Researcher: The target is a transposase family protein from Phaeodactylibacter: MDYRTITSKRQFKDATSYNKADFLKLLKDYEDTYFDKYGKSYEKYIEENVLEIPKLKTLGDALFFVLFKLKNDMIWGSFGLVFNMSESAAHRNFELFLSLLEETLDKKK

The starting antibody Fv, with heavy (H:) and light (L:) chains each numbered sequentially, is: VH: EVKLVESGPELKKPGETVKISCKASGFEFTWYYINWVKQAPGKGLKWMGWIDTDTGKPTYADDFKGRFAFSLETSASTAYLQINNLKNEDTATYFCARTSYPIQPFDYWGQGTTLTVSS VL: DIVMTQAPATLSVTPGDRVSLSCRASQSVDNNLYWYQQKSHESPRLLLKYAKYRASGIPSRFSGSGSGSDFTLTINSVEPEDVGMYYCQNNYKNRITFGGGTKLEIK

Modeller: All structures and outcomes here are model predictions, untested by experiment.

Researcher: Would H:Y32->T with H:I103->K be worth keeping?

Modeller: No, predicted binding declines sharply. H:I103 rests against target Y38 and Y45, while H:Y32 only grazes target R92. The mutant has no reliable pose. Lysine may be unwelcome near the target's own lysines, but either mutation could be responsible.

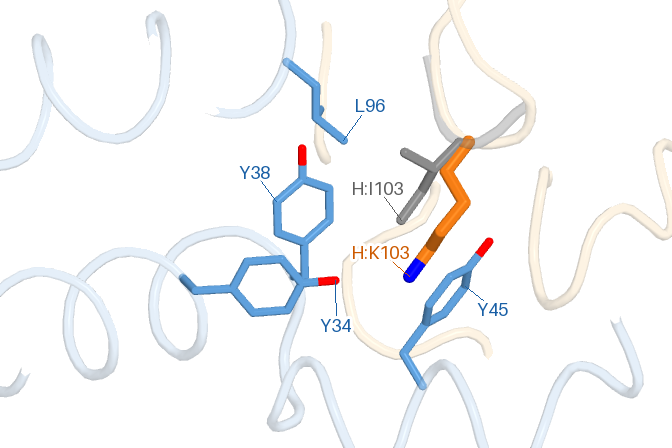
H:I103->K is overlaid on the parent's pose, with the old side chain gray, the new one orange, and target residues, including Y38 and Y45, blue. Throughout, dashed lines are the polar contacts of just the one model drawn; the description keeps to bonds found in a majority of the models.

Researcher: What affinity change is expected for H:I103->F with H:Q104->Y?

Modeller: A large predicted decrease, with no dependable placement. H:Q104 hydrogen-bonds to target Y38, which H:I103 also touches. Two neighbouring rings might crowd that spot, though their effects can't be separated.

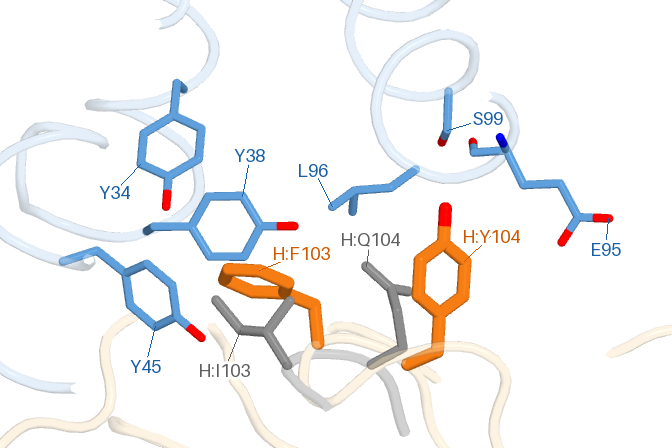
H:I103->F and H:Q104->Y are shown with target Y38, Y45 and L96.

Researcher: Imagine the parent sequence with only H:D54->N. How does affinity compare?

Modeller: It is predicted to be far lower. This CDR-H2 aspartate hydrogen-bonds to target S86 and S88, and the mutant finds no settled pose. Asparagine is similar in size, so the charge probably matters for accepting those bonds.

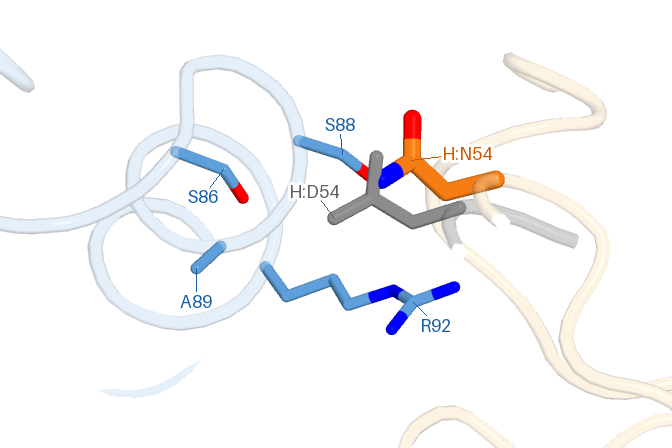
H:D54->N is shown with target S86, S88 and R92.

Researcher: Would you expect L:Y50->R to loosen the binder's hold?

Modeller: Yes, greatly, in the model. The CDR-L2 tyrosine lies against target K37 and Y38. Arginine gives no trustworthy pose, perhaps because it removes the ring and brings positive charge toward a lysine.

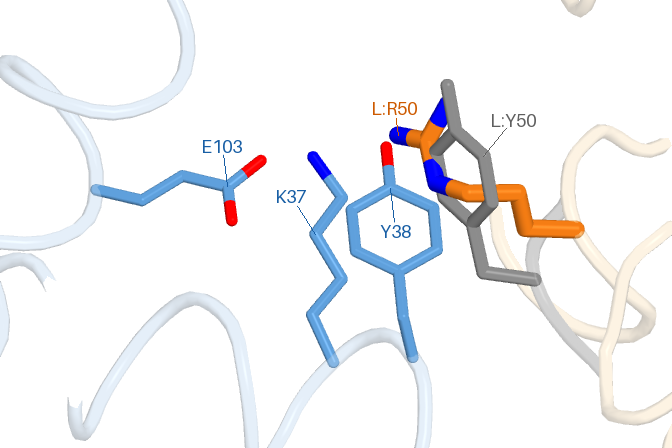
L:Y50->R is shown with target K37 and Y38.

Researcher: Is L:Y50->N worth adopting?

Modeller: No, computed binding falls steeply and the placement is uncertain. Since a neutral replacement also fares badly, losing the ring's contact with target K37 and Y38 is the likelier common cause.

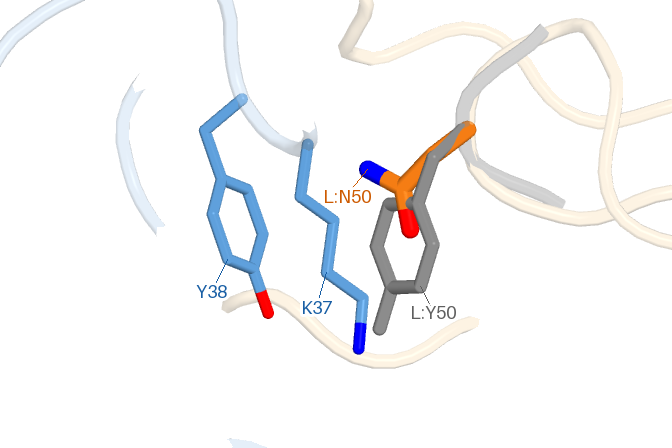
L:Y50->N is overlaid on the parent's pose beside target K37 and Y38.

Researcher: How is affinity expected to change with L:N31->S?

Modeller: A large drop is predicted, with no clear binding mode. This CDR-L1 asparagine hydrogen-bonds to the backbone of target D36 and K37 and touches Y38. Serine may be too short to do the same.

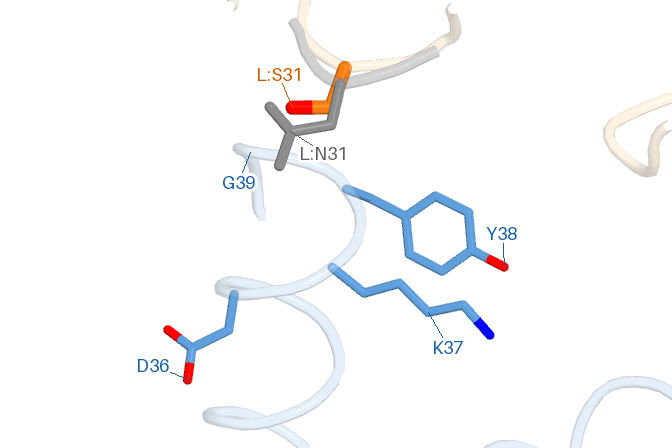
L:N31->S is shown with target D36, K37 and Y38.

Researcher: How would a version differing only by H:T53->Q compare?

Modeller: Its modelled affinity is much lower. The threonine hydrogen-bonds to target R92, and the mutant cannot be placed reliably. Glutamine also forms hydrogen bonds, but may be too long for this one.

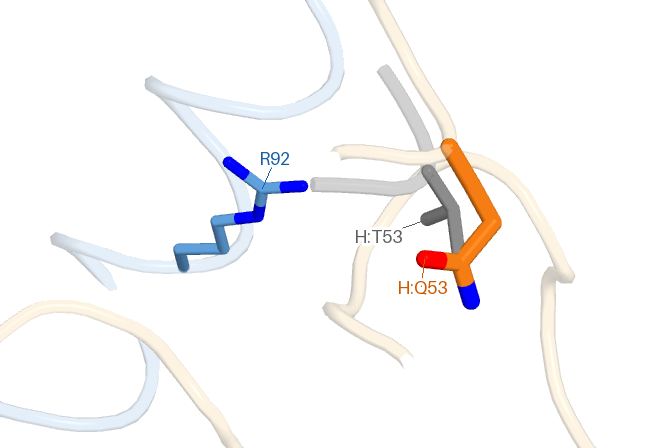
H:T53->Q is shown with target R92.

Researcher: Should L:N94->V loosen the hold?

Modeller: No, it is predicted to tighten it, so this mutant becomes the parent sequence. In CDR-L3, a hydrogen bond to the backbone of target N49 gives way to valine packing against that residue. With target V50 and L51 nearby, a nonpolar side chain plausibly fits better.

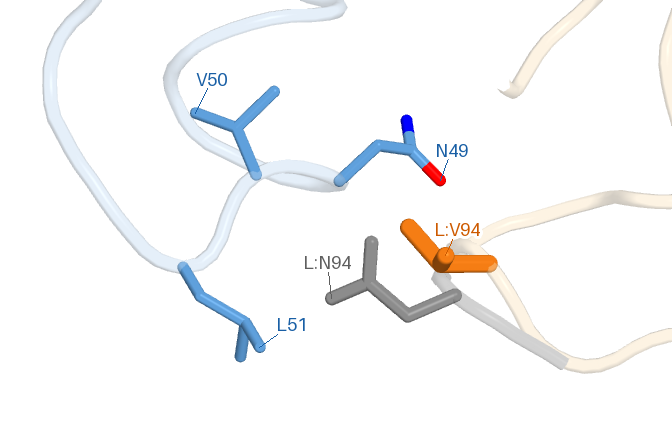
L:N94->V is shown with target N49, V50 and L51.

Researcher: Would H:W31->Y with L:N31->Y be worth keeping?

Modeller: No, predicted binding worsens greatly and no convincing pose emerges. H:W31, in CDR-H1, contacts target W76, S88 and H91, while L:N31 bonds to the target backbone. Both contact points change together, so neither mutation can be blamed alone.

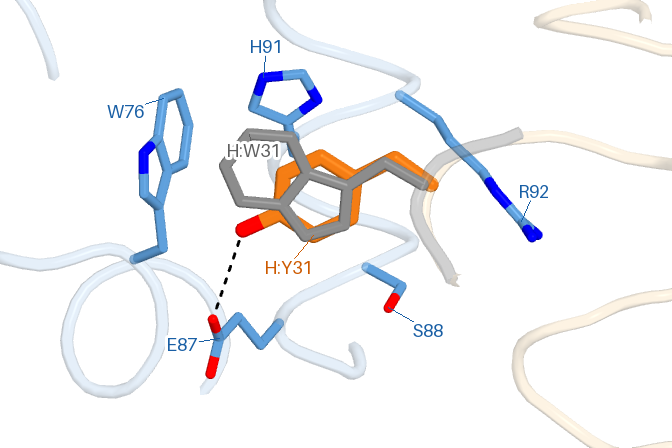
H:W31->Y is shown with target W76, E87, S88 and H91.

Researcher: What change is expected from H:W31->Y with H:I103->E?

Modeller: A predicted increase in affinity, and both enter the parent sequence. H:Y31 loses target W76 but keeps S88, H91 and the backbone bond to R92, adding a hydrogen bond to E87. H:E103 gives up target Y38, still touches Y45 and forms a salt bridge with K40.

Elsewhere, L:D30 gains a salt bridge with target K44, L:N31 touches G39 and L:N32 hydrogen-bonds to K40, while L:K93 loses its backbone bond to N49. The credit belongs to the pair, though this suggests L:N31->Y was the previous mutant's problem.

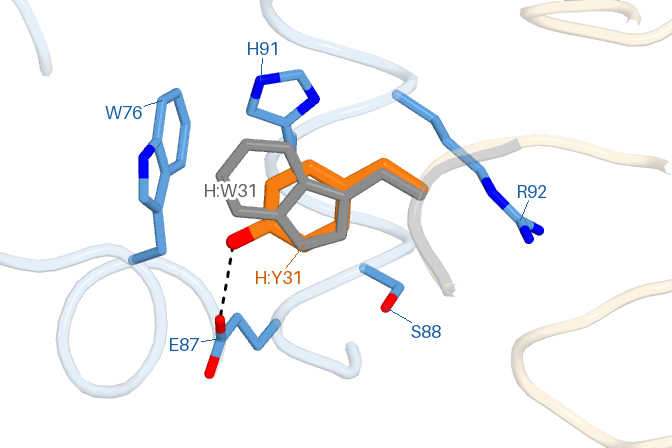
H:W31->Y is shown with target W76, E87, H91 and R92.

Researcher: Suppose only H:Y33->H differs from that parent. How does affinity compare?

Modeller: It is computed to be far lower, without a reliable pose. The tyrosine lies against target R92, and histidine's smaller, more polar ring probably supports that arginine less well.

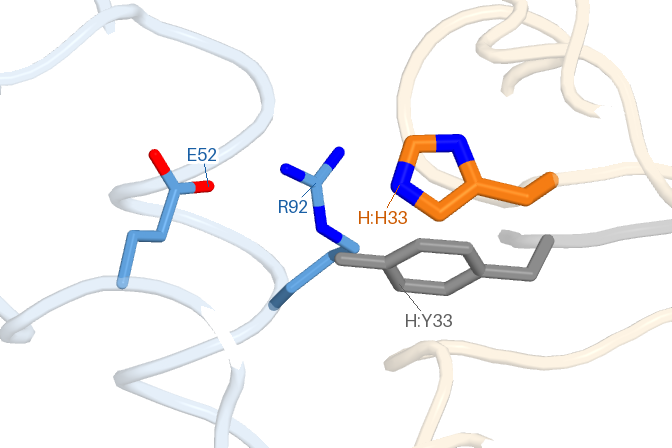
H:Y33->H is shown with target E52 and R92.

Researcher: Would you expect the reversion H:Y31->W to loosen the hold?

Modeller: Yes, the modelled hold weakens greatly and the pose becomes uncertain. Tryptophan lacks the hydroxyl that can bond to target E87. It was workable alongside H:I103, so tyrosine seems to matter particularly in the arrangement adopted with H:E103.

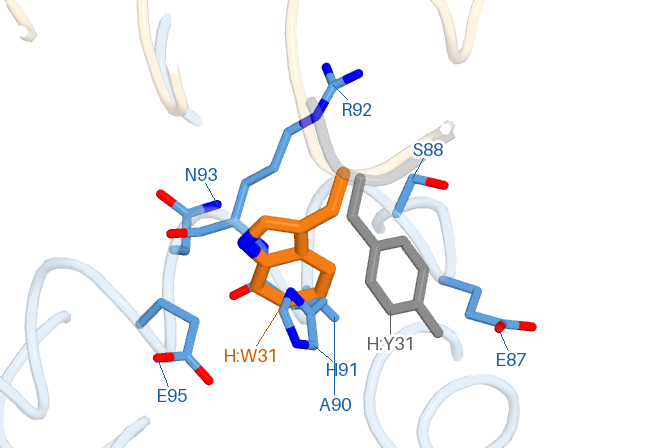
H:Y31->W is overlaid on the parent's pose beside target E87, H91 and R92.

Researcher: Is H:Y33->E worth keeping?

Modeller: No, predicted binding drops heavily, with no dependable placement. Glutamate could in principle pair with target R92, but, like histidine, it lacks tyrosine's broad face, which seems to be what this position needs.

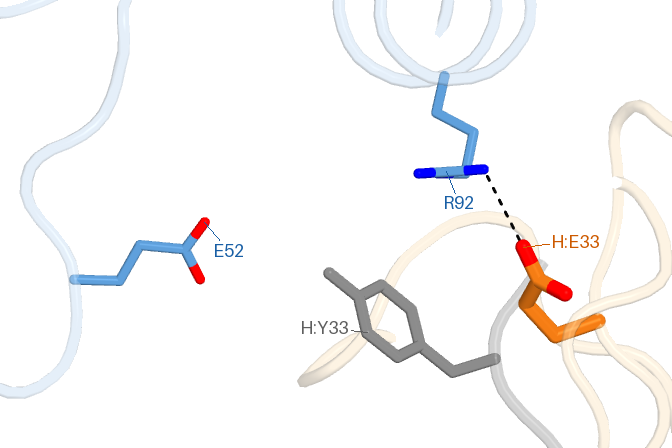
H:Y33->E is shown with target E52 and R92.

Researcher: What is the expected affinity change for L:D30->Y?

Modeller: An increase is predicted, and the mutation joins the parent sequence. The aspartate forms salt bridges with target K40 and K44 but also sits close to the like charge of E48. Tyrosine instead packs against target G39, K40 and K44. Relieving repulsion and covering the lysines' hydrocarbon stems may outweigh the lost salt bridges.

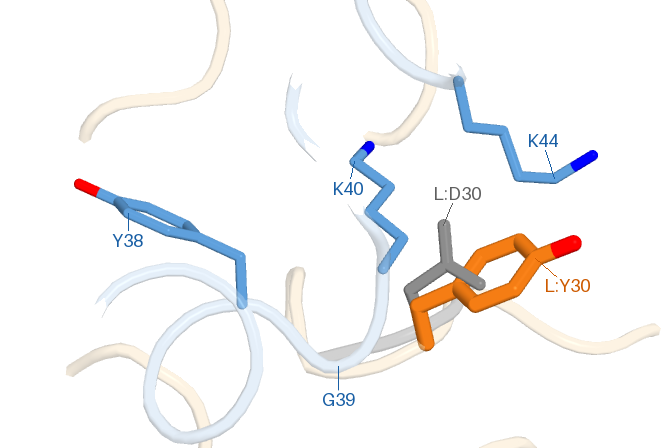
L:D30->Y is shown with target G39, K40 and K44.

Researcher: Imagine only L:Y53->F is changed. How does affinity compare?

Modeller: It is roughly unchanged in the prediction, so the parent sequence stays. Tyrosine touches target K37, whereas phenylalanine makes no lasting contact, suggesting this CDR-L2 contact contributes little.

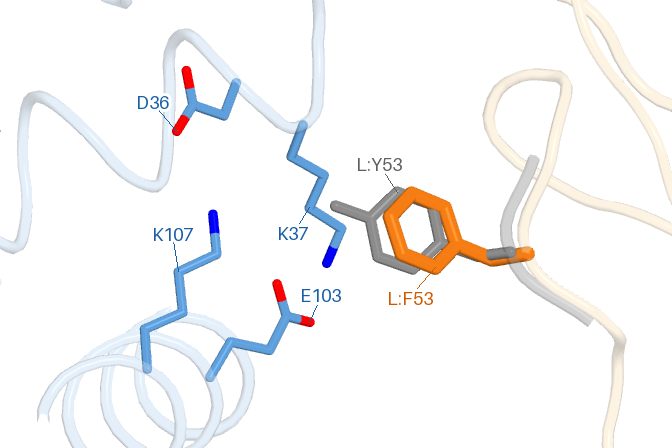
L:Y53->F is shown with target D36 and K37.

Researcher: Would L:N31->H with L:V94->I loosen the hold?

Modeller: No, the predicted hold is about the same, and neither is adopted. Histidine keeps asparagine's bonds to the backbone of target K37 and Y38 and adds bonds to that of D36 and G39. Isoleucine loses valine's present contact, target L51, and only brushes V50. A gain and a loss may cancel, or both may be neutral.

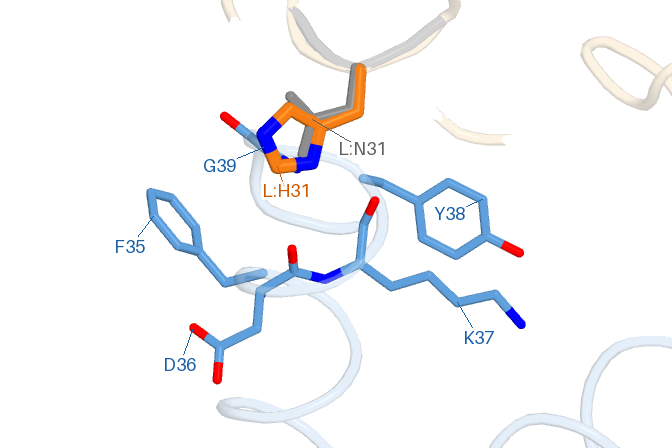
L:N31->H is shown with target D36, K37, Y38 and G39.

Researcher: Would H:Y101->W be worth keeping?

Modeller: No, predicted binding declines. Both CDR-H3 rings lie against target R92, N93 and L96. Tryptophan adds contact with target P54 and hydrogen-bonds to Y45 instead of N93. The bond to N93 may be worth more, though the contacts alone don't explain the decline.

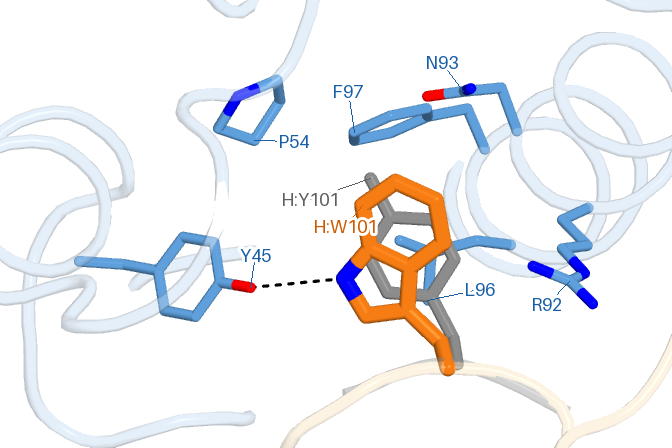
H:Y101->W is shown with target Y45, R92, N93 and L96.

Researcher: Which design is best overall?

Modeller: The one carrying H:W31->Y, H:I103->E, L:D30->Y and L:N94->V, which has a confidently modelled interface and is predicted to bind far better than the start: VH: EVKLVESGPELKKPGETVKISCKASGFEFTYYYINWVKQAPGKGLKWMGWIDTDTGKPTYADDFKGRFAFSLETSASTAYLQINNLKNEDTATYFCARTSYPEQPFDYWGQGTTLTVSS VL: DIVMTQAPATLSVTPGDRVSLSCRASQSVYNNLYWYQQKSHESPRLLLKYAKYRASGIPSRFSGSGSGSDFTLTINSVEPEDVGMYYCQNNYKVRITFGGGTKLEIK

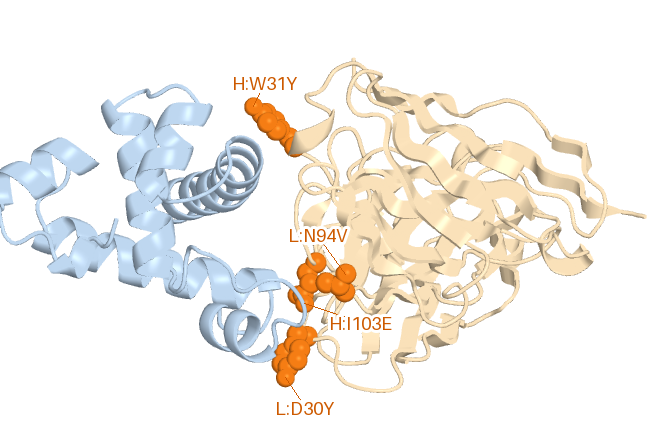
The whole final complex shows the target pale blue, the binder pale orange and the side chains that differ from the start as orange spheres.

Researcher: What does this target want from a binder?

Modeller: Around target S86 to L96, the predictions favor surrounding R92 with tyrosines at H:33 and H:101, threonine at H:53 and a salt bridge from H:D52, a residue never varied. They favor aspartate at H:54 by the target's serines, and tyrosine at H:31 reaching target E87, in combination with glutamate at H:103 pairing with target K40.

Along target K37 to K44, they favor tyrosines at L:30 and L:50, and a backbone-bonding side chain at L:31, asparagine or possibly histidine. Near target L51, they favor a compact nonpolar residue such as valine at L:94.

They disfavor replacing the rings at H:33 and L:50 with smaller or charged groups, neutralizing H:54, lengthening H:53, enlarging H:101 or shortening L:31. Opposite charge alone is a poor guide here, since an acid facing the target's lysines can also end up beside its E48.